# Shaping a nanobody against a DUF1643 protein from Tissierella pigra

A tyrosine on a helix, near a strand of aliphatic residues, is the landmark of this site on the DUF1643 domain-containing protein from Tissierella pigra. The binder is a 124-residue nanobody. All structures and binding effects described here are computed, and none is measured.

Target sequence: MFKARTSEKGVKTIKDIVEVKNMIETDQKQINTEVKFLKDGQHTYRYLLKKQWSEGKNTAAVIMLNPSKANSLKMDQTVMNVMNYLVDNGFSGMSIVNLDRLY

Starting nanobody: QVQLQESGGGLVQAGGSLRLSCAASEHISSFAALGWFRQAPGKEREFVAAIALIGGTTYYADSVKGRFTISRDNAKRTQYLQMSSLKPEDTAVYYCAASRTYIPGDPRFPMDYWGQGTQVTVSS

Backbone model:
């Protein structure tokens, strides 16, 4: 009598793997991030954080007073909240401008 | 830690006027946008008015256009909502709000800071 490791059991296992692969859908997105810093010591400086996540020109300008801690790779909660809102509303990218105040 | 405090609510007859005030713990220029929202019993909070720091652009819900005016005192830590031609359907708790972010042309962006609310009741 053959062991339970027969080709029939192997065929079911291979078929199950193939069926899972046929059910997998891949969604791939690219996010391009650009960060610019301006600092001149005692004066107003501005930060630009630009992100593009889809093809198109529906981009939002975002004015943010306090600098976020986000950079070219890391996000913080503020940037994440803005981006999620814009994605949900059909935008393809954003430009966040930080405005410092002289007062 | 930002604190907002509304005042000026109360009972008013239909057709009357009220001015709501909102005092902030910071100078109003530290915010990118200021706004007012309201919530009637059993309803979701709805947008009423907003003003952007840069440019001073104002936005109003269609239901209050021409009757309500949002403003601010740049020399003080205060924003205002002037309400005129009040209707019973304006009855709600009114909340002032402020945000450090602003998307030009989109007053629906969620505000960061909220007041405790002040009751406005308009009798018919």
């Amino acid at each position: 009598m053959f062991k339970a490791r027969t080709s029939e059991k192997g065929v079911k296992t291979i078929k199950d793997i193939v069926e899972v692969k046929n059910m997998i859908e891949t969604d791939q997105k690219q996010i391009n991030t650009e960060v610019k810093f301006l600092k001149d010591g005692q004066h107003t400086y501005r930060y630009l954080l630009k992100k593009q996540w889809s093809e198109g020109k529906n981009t939002a300008a975002v004015i943010m007073l306090n600098p976020s801690k986000a950079n070219s790779l890391k996000m913080d909660q503020t940037v994440m909240n803005v981006m999620n809102y814009l994605v949900d509303n059909g935008f393809s990218g954003m430009s966040i401008v930080n405005l410092d105040r002289l007062y | 830690q930002v604190q907002l405090q509304e005042s000026g609510g109360g009972l008013v007859q239909a057709g009357g006027s009220l001015r709501l005030s909102c005092a902030a713990s910071e100078h109003i220029s530290s915010f990118a946008a200021l706004g007012w929202f309201r919530q009637a019993p059993g309803k979701e909070r709805e947008f009423v008015a907003a003003i952007a720091l840069i440019g001073g652009t104002t936005y109003y819900a269609d239901s209050v256009k021409g009757r309500f005016t949002i403003s601010r005192d740049n020399a003080k830590r205060t924003q205002y909502l002037q309400m005129s031609s009040l209707k019973p359907e304006d009855t709600a708790v009114y909340y002032c709000a402020a945000s450090r972010t602003y998307i030009p042309g989109d007053p629906r962006f969620p505000m960061d800071y909220w007041g405790q609310g002040t009751q406005v009741t308009v009798s018919s």

Residues are numbered sequentially along each chain, not by an antibody scheme. Each variant is built on the template, meaning the best design so far. Initially that is the starting nanobody, which cannot be placed reliably on the target.

## The CDR loops and the target strand

The first variant carries L53→W + F109→E, in CDR2 and CDR3, where neither original residue has assignable contacts yet. Next to the template, it is predicted to bind worse. Its position on the target is also uncertain, so contacts cannot explain the loss.

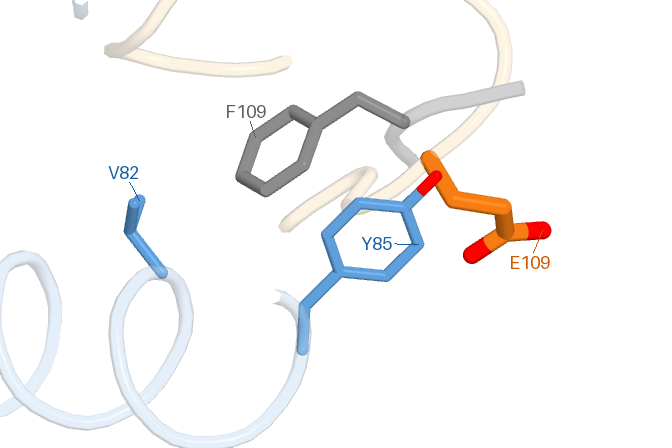
F109→E beside target V82 and Y85, with the old side chain gray, the new one orange and target residues blue. The close-ups each come from a single predicted structure, whose polar contacts are dashed; some don't hold up in repeat predictions, and the text doesn't count them.

S30→N + Y102→E changes CDR1 and CDR3 of the same unplaced template. This variant is probably about as good a binder. N30 grazes target L65, and the backbone of E102 hydrogen-bonds to that of target I63. Such a bond needs no particular side chain, and it brings no evident gain here, so the template stays.

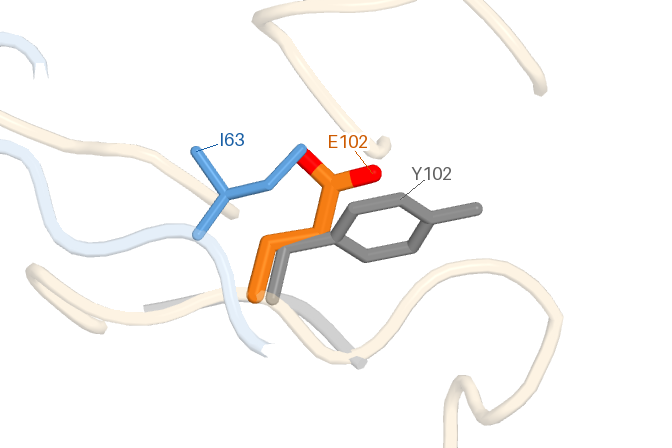
Y102→E beside target I63.

P104→K replaces a CDR3 proline whose contacts are likewise unknown. In the model, it makes the nanobody stickier toward the target, and the variant becomes the template. K104 rests against target A61, and their backbones form a hydrogen bond. Proline has no amide hydrogen and restricts the backbone, so removing it plausibly lets CDR3 pair with the target strand.

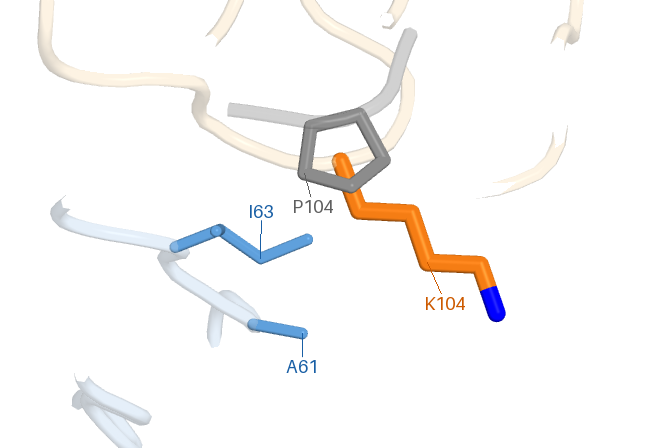
P104→K with target A61 and I63.

In T57→S + Y102→F, the CDR2 threonine has no lasting contact, while Y102 lies against target I63 and shares a backbone hydrogen bond with it. The new sequence is computed to bind more tightly, and both substitutions are kept. F102 retains the bond without the packing, and binder F109 gains contact with target N81. Losing the tyrosine hydroxyl may let the loop settle differently, though the two effects are not separated.

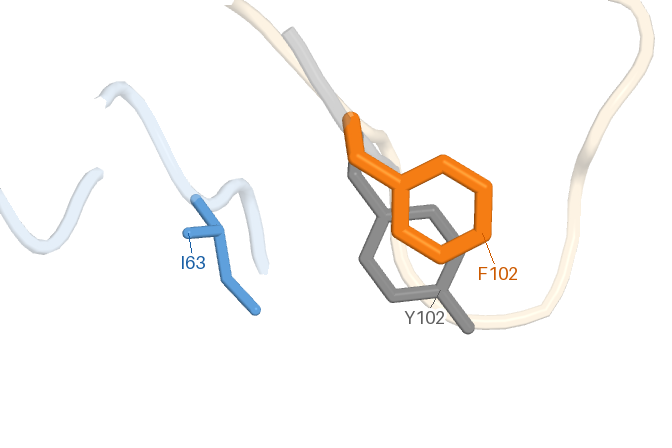
Y102→F beside target I63.

## CDR3 between strand and helix

T101→S + D106→G trims two CDR3 residues. T101 lightly brushes target V62, I63, M64, T78 and V82, while D106 leans on and hydrogen-bonds to target Y85, the landmark tyrosine. Compared with the template, predicted binding is far worse, and the nanobody no longer has a dependable placement. The missing threonine methyl, the loss of the aspartate's hydrogen bond and glycine's flexibility could each contribute.

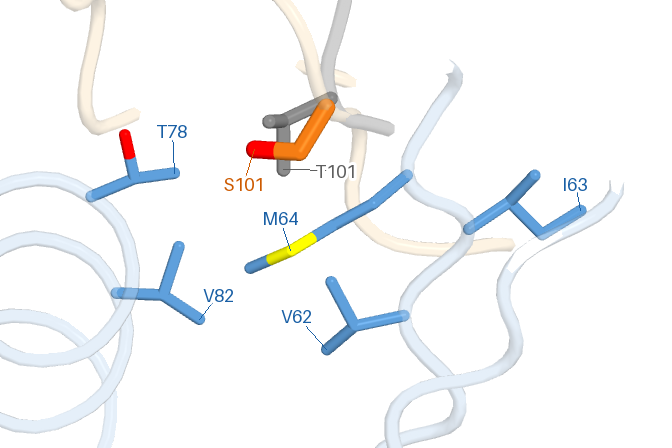
T101→S among target V62, I63, M64, T78 and V82.

F102→A + F109→W shrinks the residue bonded to target I63 and enlarges the ring lying across N81, V82 and Y85 of the target helix. This variant is probably a much weaker binder than the template. A102 keeps the backbone bond, and W109 meets V82 and Y85 but loses N81. The ring at 102 may support the loop's shape, or tryptophan may fit the helix poorly.

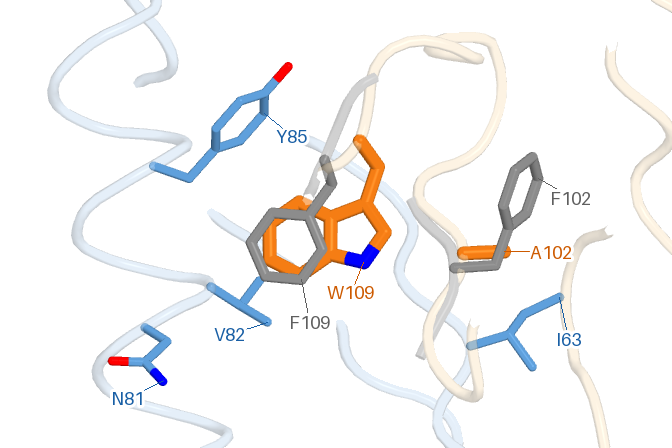
F102→A + F109→W with target I63, N81, V82 and Y85.

A32→Y + T101→V alters a CDR1 alanine that sits against target L65 and the threonine that skims both strand and helix. The modelled nanobody becomes far less sticky, with no reliable position on the target. Tyrosine may be too large for the alanine's space. Valine is close to threonine in size but lacks a hydroxyl that could help organize CDR3.

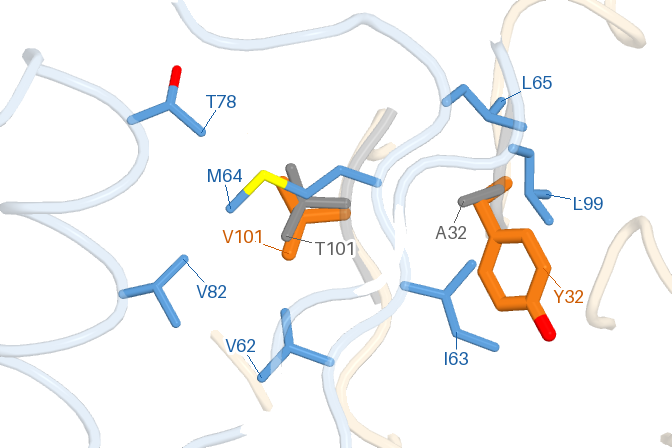
A32→Y + T101→V with target V62, I63, M64, L65, T78, V82 and L99.

K104→I replaces the lysine that touches target A61 and bonds to its backbone. The resulting sequence is predicted to bind more tightly and becomes the template. I104 preserves both interactions and also reaches target I63. A β-branched, hydrophobic side chain favors an extended backbone and probably suits these nonpolar neighbors better than a charged one.

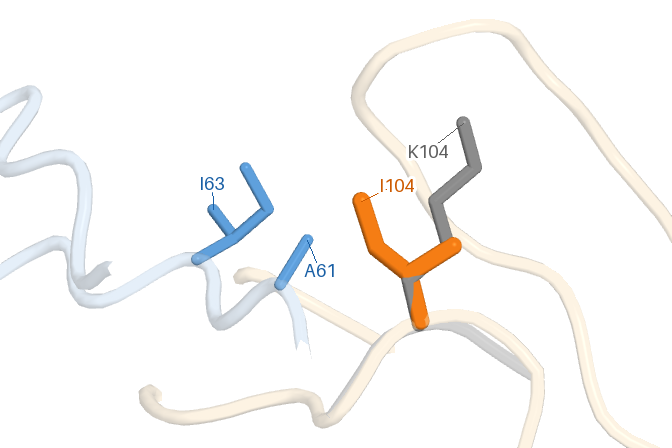
K104→I with target A61 and I63.

## The helix face and neighboring loops

D106→L exchanges the aspartate that contacts and hydrogen-bonds to target Y85 for a nonpolar residue of similar shape. Next to the template, the variant is expected to bind far worse. L106 meets target F91 instead of Y85. Binder I103 gains target V62, but binder F109 loses target N81. The new hydrophobic contacts apparently do not repay what is lost along the helix in this background.

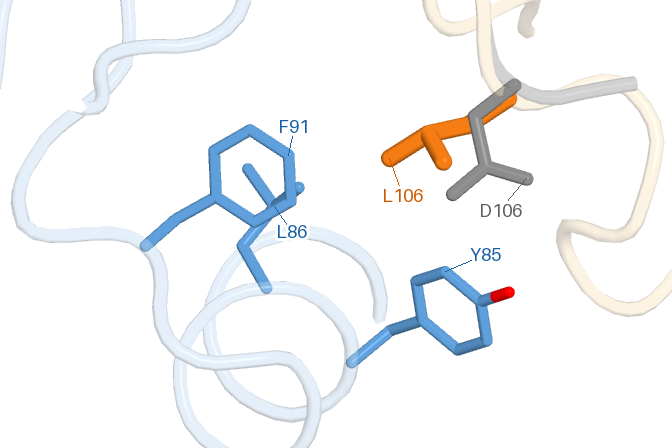
D106→L with target Y85, L86 and F91.

I54→W + F109→V enlarges a CDR2 residue touching target L99 and removes the ring that spans target N81, V82 and Y85. It is probably a much weaker binder than the template. W54 contacts target I63 as well as L99, but V109 only grazes Y85. Uncovering the helix is the likelier cause, although the tryptophan may carry its own cost.

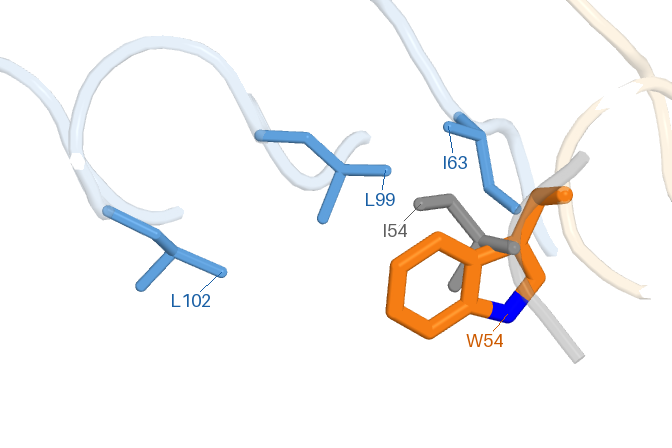
I54→W with target I63, L99 and L102.

I103→S + F109→W changes two residues facing the helix: I103 sits against target V82, Y85 and L86, and F109 against N81, V82 and Y85. Together they leave the nanobody far less sticky in the prediction, and its placement becomes uncertain. A small, polar serine would cover that hydrophobic patch poorly, but its effect cannot be separated from the tryptophan's.

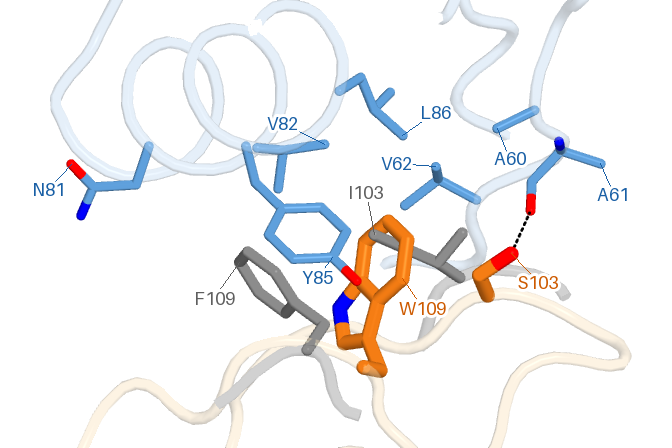
I103→S + F109→W with target A60, A61, V62, N81, V82, Y85 and L86.

D106→L + M111→Y again removes the aspartate bonded to target Y85, now along with a CDR3 methionine that has no persistent target contact. This sequence is computed to bind more tightly, and both substitutions enter the template. L106 touches both Y85 and F91 of the target, binder I103 gains target V62, and binder F109 keeps target N81.

Since D106→L alone does far worse on the same template, M111→Y accounts for the difference. Y111 makes no stable target contact either, so it probably acts indirectly, perhaps by holding CDR3 in a shape that suits the leucine. Whether it would help without L106 is untested.

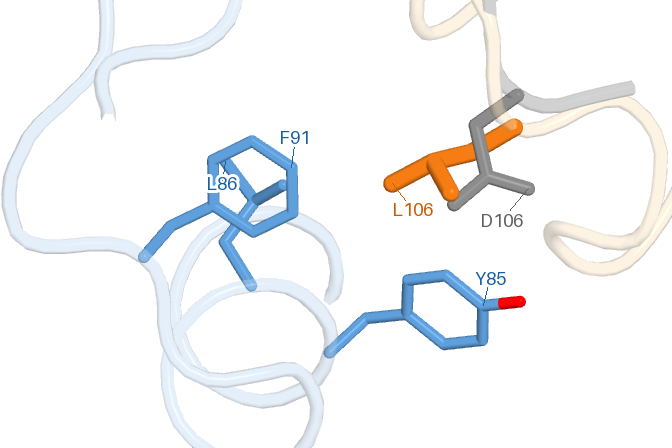
D106→L with target Y85, L86 and F91.

## The strand and the rim around target L65

S30→F + I104→Y replaces a CDR1 serine that brushes target L65 and the isoleucine lying over target A61 and I63. Against the template, predicted binding is about equal, so neither is kept. F30 still only brushes L65, and Y104 keeps the isoleucine's contacts, including the backbone bond. Binder R100 gains packing and a hydrogen bond with target L65, and binder L106 reaches target N89, without a clear benefit. Position 104 seems to have room for an aromatic ring.

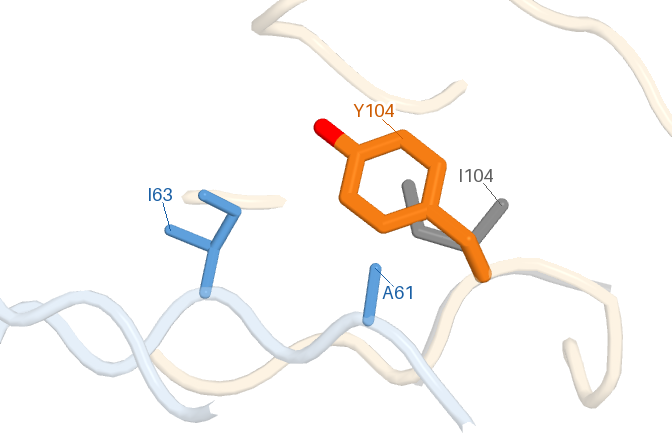
I104→Y with target A61 and I63.

L53→W + S57→T changes a CDR2 leucine in glancing contact with target L65 and restores threonine at a position with no regular partner. The variant is probably as good a binder as the template, which stays. W53 just reaches target L99, and T57 remains unengaged. This hints that the earlier gain from T57→S + Y102→F owes more to position 102.

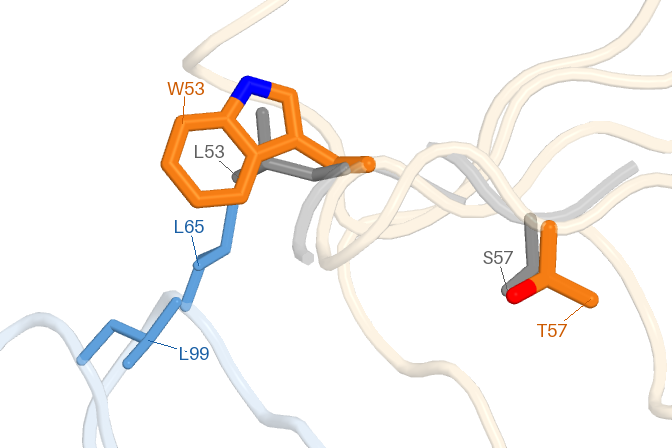
L53→W + S57→T with target L65 and L99.

L53→T makes that same leucine near target L65 smaller and more polar. The modelled nanobody is hardly more or less sticky, and the template is unchanged. T53 has no consistent target contact, which suggests that the leucine's light touch contributes little.

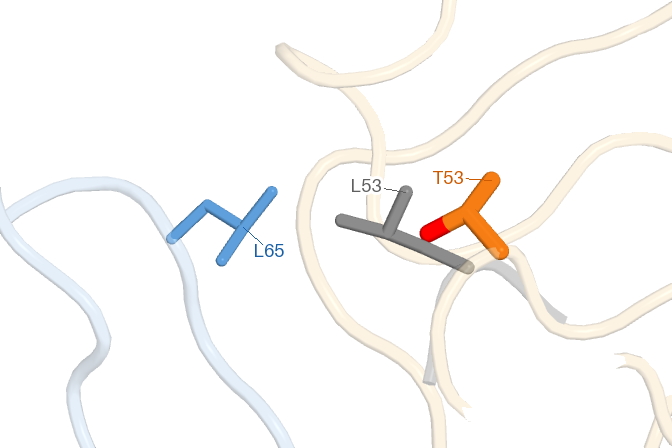
L53→T beside target L65.

## CDR3 around target Y85

F102→I + L106→F changes the residue bonded to the backbone of target I63 and the leucine bridging target Y85 and F91. This sequence is predicted to bind far more loosely. I102 keeps the bond and adds packing against I63, but F106 holds only F91, and binder I103 loses target V62. As with D106→L alone, losing Y85 from position 106 accompanies a large drop, though removing the ring at 102 may also matter.

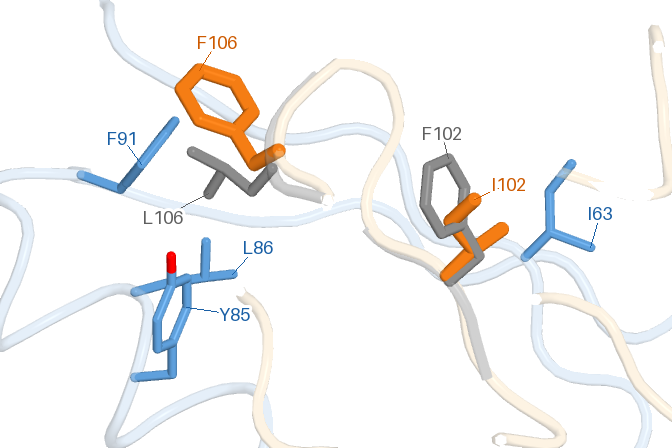
F102→I + L106→F with target I63, Y85, L86 and F91.

P110→Y replaces a CDR3 proline resting on target Y85. Next to the template, the variant is expected to bind far worse. Y110 touches both V82 and Y85 of the target, while binder I54 loses target I63. Proline's rigidity probably helps set the loop's shape, and a bulky replacement may shift the nanobody despite its added local contact.

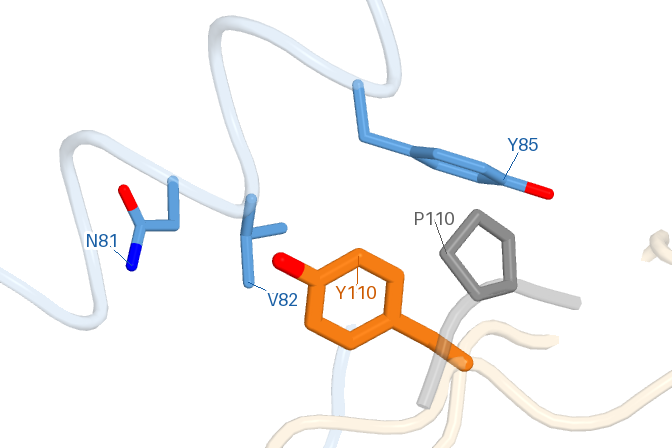
P110→Y with target N81, V82 and Y85, the old binder laid onto the new pose.

## The whole interface

The best design is the template established by D106→L + M111→Y. It differs from the start by T57→S + Y102→F + P104→I + D106→L + M111→Y and is predicted to bind far better, with moderate confidence in the modelled interface.

Final nanobody: QVQLQESGGGLVQAGGSLRLSCAASEHISSFAALGWFRQAPGKEREFVAAIALIGGSTYYADSVKGRFTISRDNAKRTQYLQMSSLKPEDTAVYYCAASRTFIIGLPRFPYDYWGQGTQVTVSS

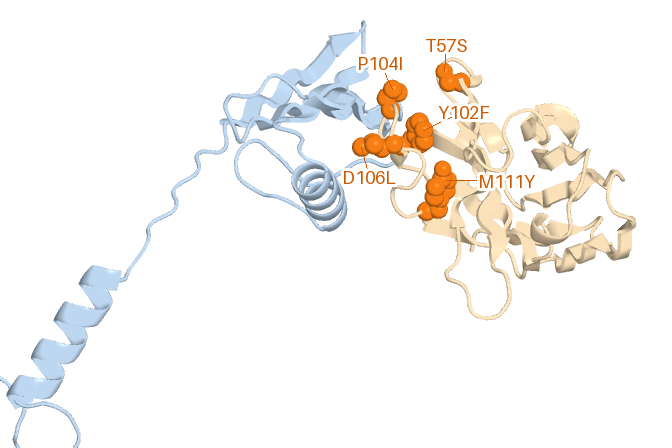
The final complex, with the target pale blue, the binder pale orange and side chains that differ from the start as orange spheres.

The predictions favor a CDR3 that pairs with the target strand and covers the adjacent helix with hydrophobic side chains. Binder R100, F102 and I104 make backbone hydrogen bonds to target L65, I63 and A61, respectively. At 104, isoleucine beats lysine, lysine beats proline, and tyrosine appears tolerated. Phenylalanine is the best-supported choice at 102, although it is only tested alongside other changes.

On the helix side, binder I103, L106, F109 and P110 gather around target Y85. The favored pattern is a branched hydrophobe at 103, phenylalanine at 109 and proline at 110. Position 106 does best when it stays in touch with Y85, either as aspartate or, better, as leucine accompanied by Y111. Outside CDR3, the binder's small A32 covers target I63 and L65, and its aliphatic I54 covers I63 and L99, while positions 30, 53 and 57 look permissive.

The clearest things to avoid are proline at 104, tyrosine at 110 and leucine at 106 without Y111. Every variant that alters binder A32, I54, T101, I103 or F109 is also predicted to bind more weakly. Those results all come from paired substitutions, so they argue for keeping these residues without showing that each is essential.